User: A leucine juts from a loop beside a strand of my target, a halobacterial output domain-containing protein.

Target: MRRRVTDGGNSVDPTDRTAVRDHLERFSGSGTVTETDDGTLRADFSGRTHVAVAPDGTLDTGMPLHSFAGTPERLVFDHDSGELRAELDGESVYVFRRP

Starting minibinder: RKRRFNELIVFRFYDEDGRENYVAIDADEEDGVYSIILYYDGSYSEYLFKNEEAFEATLKEQFGEDGESLREYFESEGIEYEEDEEAYDIIANI

Predicted structure:
Amino acid sequence: MRRRVTDGGNSVDPTDRTAVRDHLERFSGSGTVTETDDGTLRADFSGRTHVAVAPDGTLDTGMPLHSFAGTPERLVFDHDSGELRAELDGESVYVFRRP
Amino acid sequence: RKRRFNELIVFRFYDEDGRENYVAIDADEEDGVYSIILYYDGSYSEYLFKNEEAFEATLKEQFGEDGESLREYFESEGIEYEEDEEAYDIIANI
Repeated sequence: MRRRVTDGGNSVDPTDRTAVRDHLERFSGSGTVTETDDGTLRADFSGRTHVAVAPDGTLDTGMPLHSFAGTPERLVFDHDSGELRAELDGESVYVFRRP
Repeated sequence: RKRRFNELIVFRFYDEDGRENYVAIDADEEDGVYSIILYYDGSYSEYLFKNEEAFEATLKEQFGEDGESLREYFESEGIEYEEDEEAYDIIANI
């Protein structure tokens, strides 16, 4: 059984661009989310870490060393804890906590 | 294809501001827990794997067996690092 908080989050369809933009801006700060030419919504933290969600729902997060990339069924934004969780088959497969 | 299961490898490395950053590669076969944790520049990330096969595939691709690709990266970039599995307690409480 995972010990992560799963009940306090806002579950978002990763292909719902309005919902993703709203929650990502709330997660990273108003006016901090950018959109790339291919429609990917991206938030940068300190310029070295990022969270990005493509129009098809693909989550790309990472740092200069290595990154996560995957296509989750759900994104869960827990704004109180500062965590973003990617879920597949009802389970978290990736957790990002903002600085 | 072998790594030492029930194994924890923790890298501690320093950025240009002198902050401590970490990568933890954690496999516990008995509990079926496999994860890769990165703590960098105040951000925490954790990749969670459902089984050993997925864990090993990702580990080999991104970090090399026993983290060898990461060691090569640190050395090529002149990044100061050390391996210290006791640092896992710090990461686990972040």

How do they meet?

Reply: That leucine, target L65, nestles among binder F13, L70, Y73 and F74. Nearby, binder strand residues 44, 46 and 48 form backbone hydrogen bonds with target R97, V95 and V93. Every structure and binding effect here is computed rather than measured.

User: What does G42->V + F63->Q do to the binder?

Reply: It is predicted to weaken binding. In a loop, V42 leans on target P99, which glycine only grazed, while helix residue 63 loses its contact with target H66. Either reduced loop flexibility or the missing ring could be responsible. The start remains the running best.

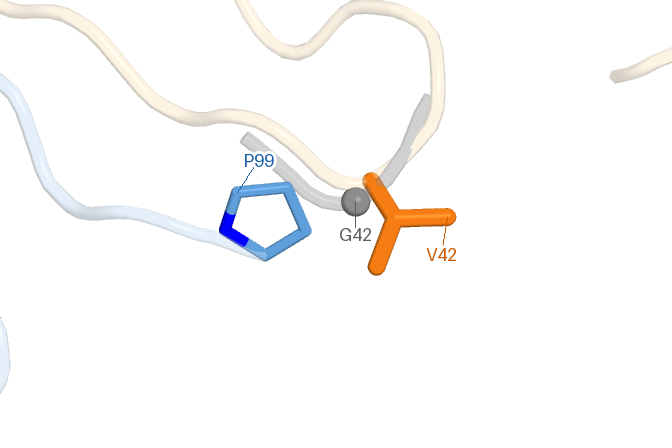
G42->V beside target P99, with the old side chain gray, the new one orange and target residues blue. Each close-up shows one of several predicted models, with close polar atoms joined by dashes; the text follows the consensus of the predictions, so the two can differ.

User: And S43->R + E46->Q?

Reply: Predicted binding weakens sharply. Both lie on the pairing strand, and Q46 keeps its backbone bond. R43 loses serine's hydrogen bond to target T49 and pushes among F45, M63, F96 and P99, probably poor company for a bulky charge, though neither mutation is isolated.

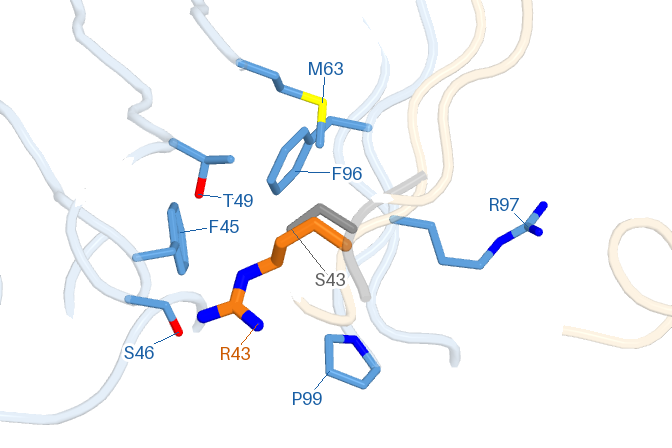
S43->R with target F45, T49, M63, F96 and P99.

User: How about L48->I + E75->D?

Reply: Predicted binding is essentially unchanged. Like leucine, I48 rests against target S92 and V93 and keeps the strand pairing. Helix position 75 makes no lasting target contact either way.

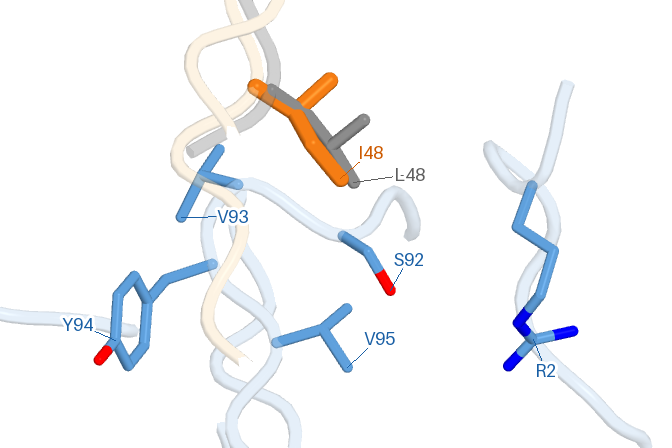
L48->I near target S92 and V93.

User: What about Y44->W?

Reply: The prediction stays level. Either ring lies against target R97 with the backbone bond intact, so the larger one apparently adds little.

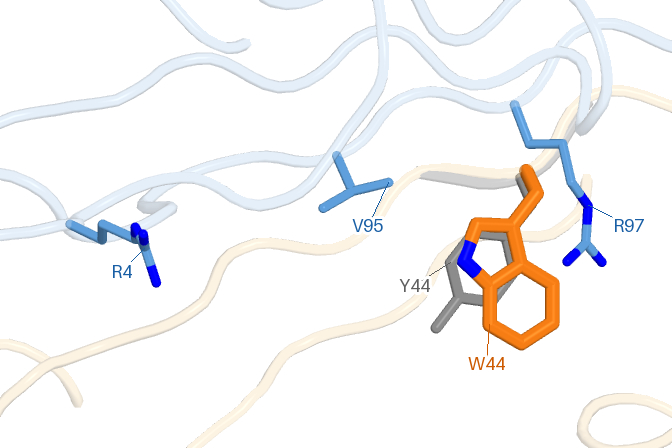
Y44->W beside target R97.

User: And K50->A?

Reply: No real change in binding is predicted. This loop lysine's salt bridge to target D89 disappears, suggesting it contributes little. The start is still the running best.

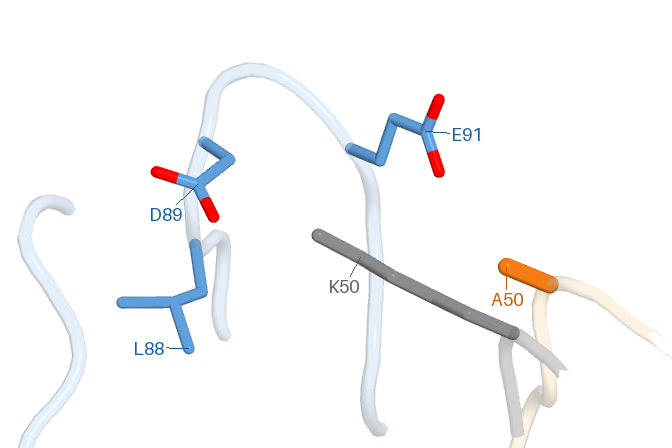
K50->A near target D89 and E91.

User: What happens with Y40->D + S45->D?

Reply: This variant is predicted to weaken binding. Strand residue 40 still touches target P64 but loses its hydrogen bond and packing with R48. D45 hydrogen-bonds to target Y94, yet brings charge against nonpolar M63 and F96. The binder also shifts, so the cause is hard to assign.

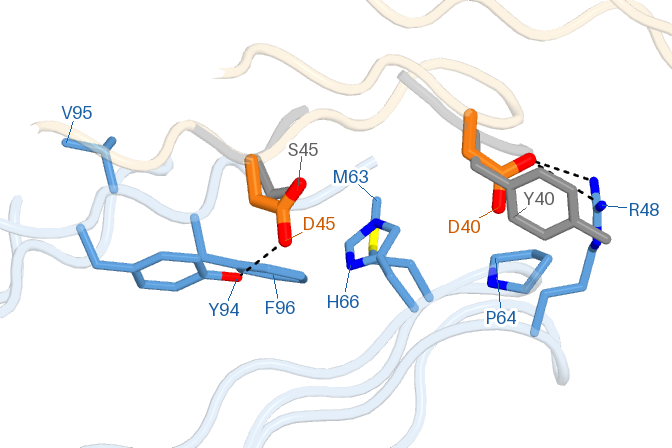
Y40->D + S45->D with target R48, M63, P64, Y94 and F96.

User: And Y47->E?

Reply: That is predicted to strengthen binding. On the pairing strand, tyrosine lay against target F68. Glutamate keeps that contact and also touches and hydrogen-bonds to H66, which binder I36 now meets too. A carboxylate is a natural partner for histidine, which plausibly explains the gain. This becomes the running best.

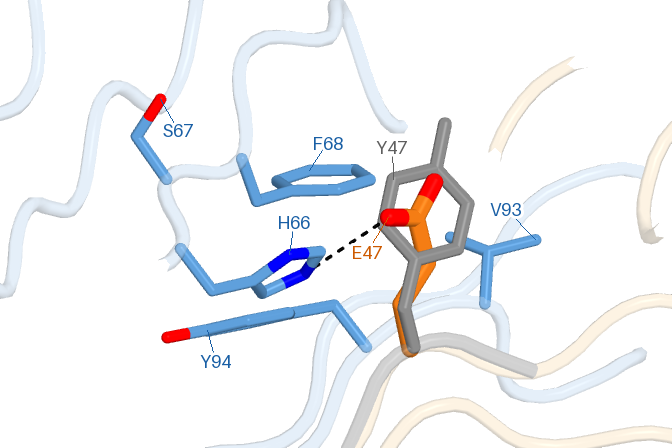
Y47->E beside target H66 and F68.

User: On that background, what about V33->E + Y73->W?

Reply: Predicted binding holds steady, so neither is kept. Strand position 33 stays clear of the target, and helix residue W73 covers target L65 as tyrosine did.

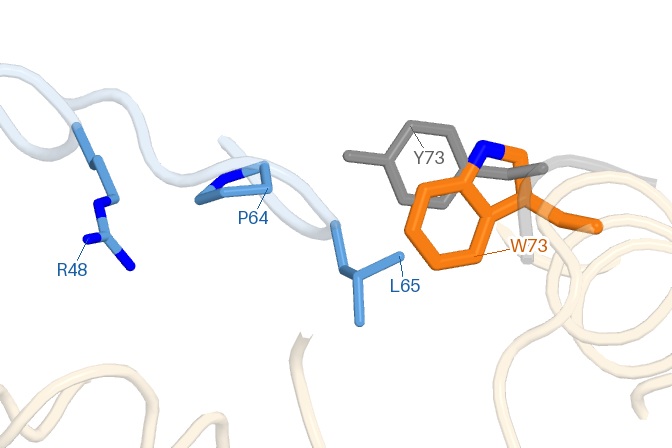
Y73->W near target P64 and L65.

User: What about L38->F + S45->P?

Reply: Binding is predicted to weaken greatly. Strand residue 38 stays on target M63 but trades L65 for H66. P45 still touches target Y94, but the backbone pairing between binder Y44 and target R97 is lost. Proline probably distorts the strand, although the bulkier F38 may contribute.

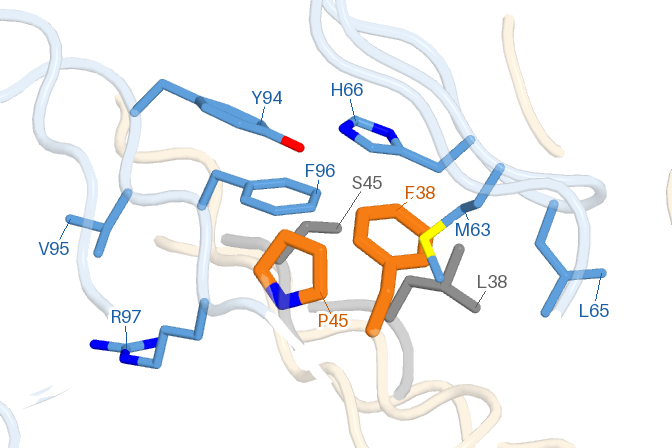
L38->F + S45->P with target M63, H66, Y94 and R97.

User: And V33->T + E47->D?

Reply: Weaker binding is predicted. T33 stays off the target, while D47 retains the hydrogen bond to target H66, touches F68 and adds Y94. The contacts don't explain the loss; perhaps the shorter acid fits less comfortably.

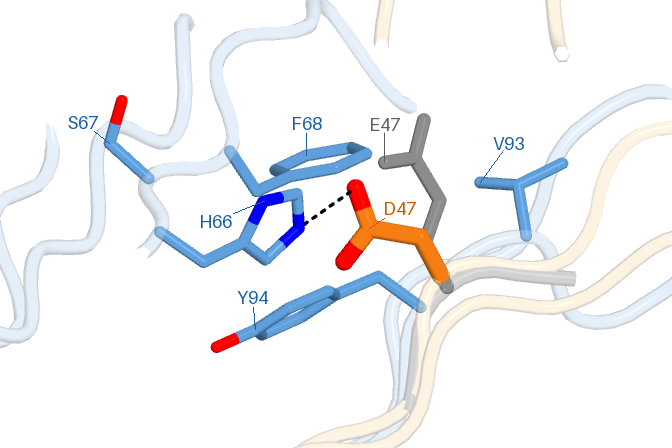
E47->D with target H66, F68 and Y94.

User: How does E47->Y + Q62->Y fare?

Reply: It is predicted to weaken binding. E47 and helix residue Q62 both hydrogen-bond to target H66 in the running best, whereas the tyrosines merely rest against it. New salt bridges from binder D15 and D17 to target R48 apparently don't compensate.

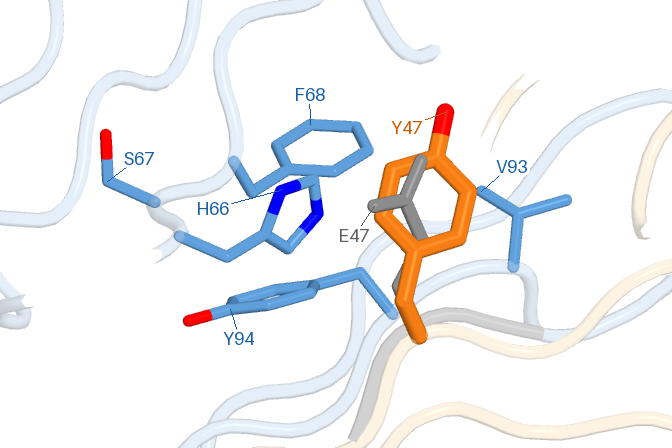
E47->Y with target H66, F68 and Y94.

User: And F63->Y + Y73->I?

Reply: Together they strengthen predicted binding and give a new running best. Binder F63 has no stable target contact in this background, but Y63 lies against target L65 and hydrogen-bonds to its backbone. The smaller I73 only brushes L65, and binder Q62 loses its bond to H66. The added hydroxyl is a plausible cause, but isn't tested alone.

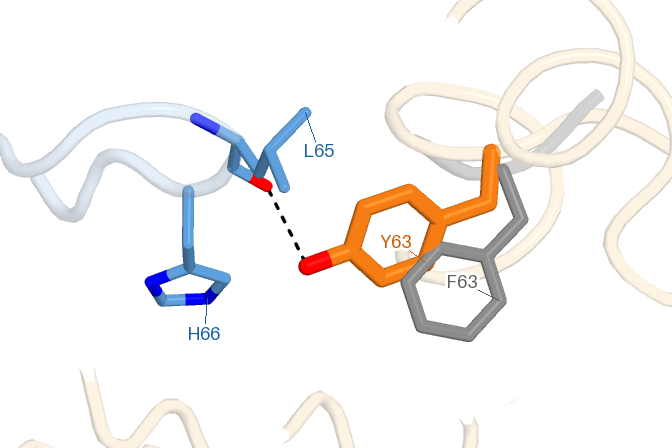
F63->Y beside target L65 and H66.

User: What does F5->Y do?

Reply: It leaves predicted binding about the same and isn't kept. This loop position is away from the target, and a salt bridge appearing between binder K50 and target E91 brings no evident benefit.

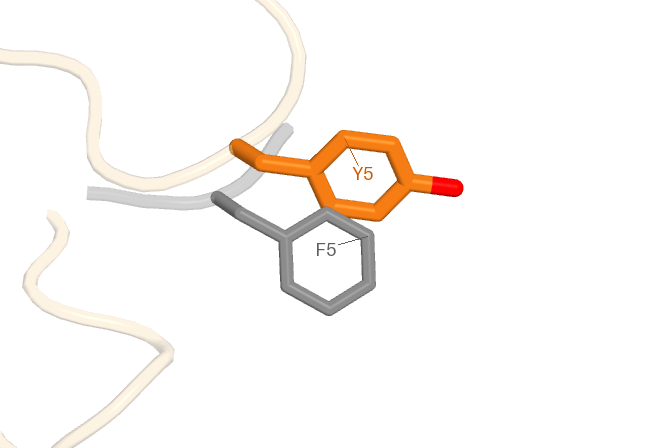
F5->Y, with no target residue close enough to draw.

User: And D26->E + L48->I?

Reply: Stronger binding is predicted, making this the running best. On another binder strand, the longer E26 reaches target M1 and hydrogen-bonds to its backbone, which aspartate did not. I48 keeps target S92 and V93 but gives up Y94. Since L48->I appeared in a neutral variant earlier, E26 is the likelier contributor, though the background differs.

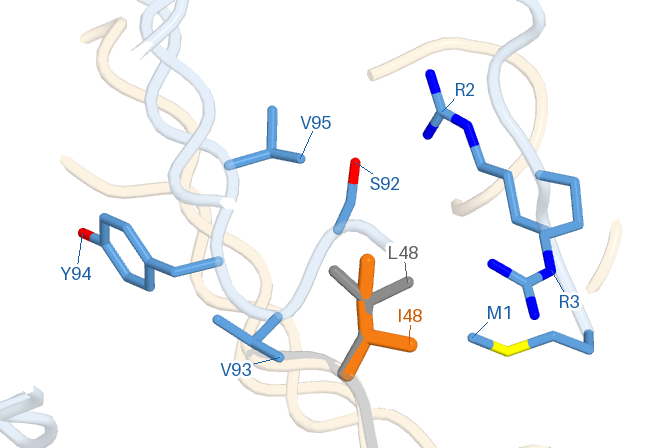
L48->I near target S92, V93 and Y94.

User: What about K2->R + Y88->L?

Reply: The pair is predicted to weaken binding. Neither loop position 2 nor helix position 88 holds a target contact before or after, so the interface offers no explanation. The binder's own packing might suffer.

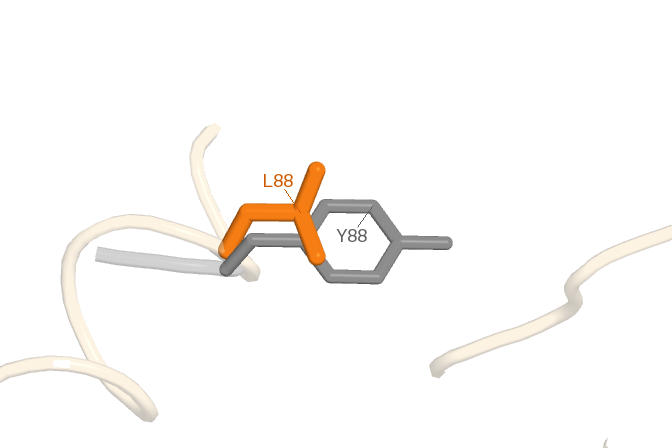
Y88->L, with no target residue close enough to draw.

User: And E46->M + E47->R?

Reply: Predicted binding becomes much weaker. M46 keeps its backbone bond and adds side-chain contact with target V95. R47 bonds to the backbone of target S67 instead of to H66, and binder Q62 loses its contacts with both. Reversing the charge beside the histidine is a likely cause, though methionine may share responsibility.

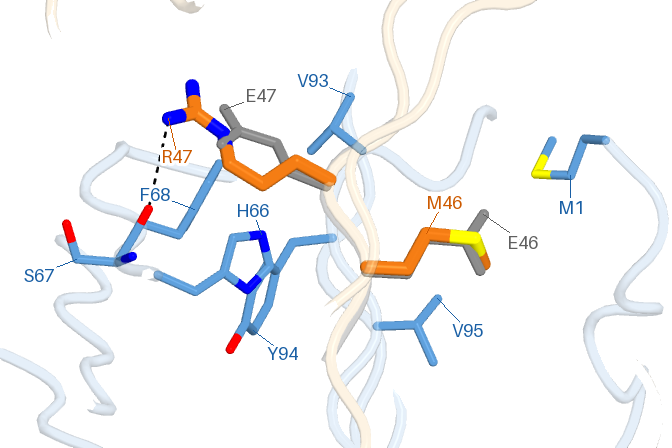
E46->M + E47->R with target H66, S67 and V95.

User: Which design comes out best overall?

Reply: The one carrying D26->E + Y47->E + L48->I + F63->Y + Y73->I. It is predicted to bind far more strongly than the start, with a confidently modelled interface.

Its sequence: RKRRFNELIVFRFYDEDGRENYVAIEADEEDGVYSIILYYDGSYSEEIFKNEEAFEATLKEQYGEDGESLREIFESEGIEYEEDEEAYDIIANI

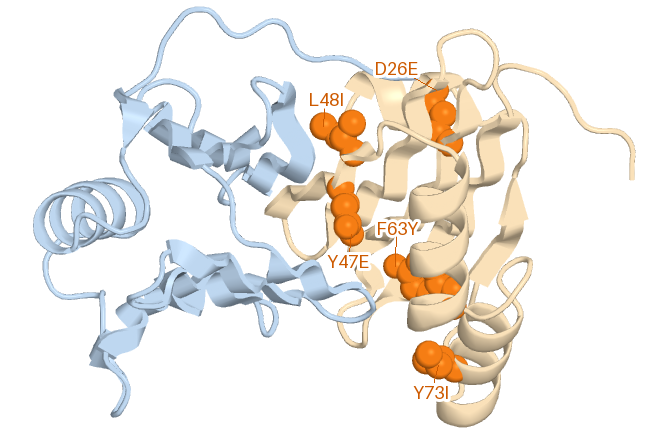
The final complex, with the target pale blue, the binder pale orange and side chains differing from the start as orange spheres.

User: So what does this target want from a binder?

Reply: The predictions favor a regular strand at binder positions 44 to 48, paired with target V93 to R97. Position 44 accepts tyrosine or tryptophan, and 48 leucine or isoleucine. The clearest preference is glutamate at 47, facing target H66 and F68; variants with tyrosine, aspartate or arginine there do worse.

Target L65 sits among nonpolar side chains at binder 13, 70, 73 and 74, with tyrosine at 63 reaching its backbone. Glutamate at 26 may add a hold on target M1, although the evidence for both 26 and 63 comes from paired mutations.

With that same caveat, the predictions favor keeping the small serines at 43 and 45, leucine at 38 against target M63, and tyrosine at 40 against P64. They argue against proline in the pairing strand, charge aimed at the nonpolar patch around target M63 and F96, and arginine facing H66.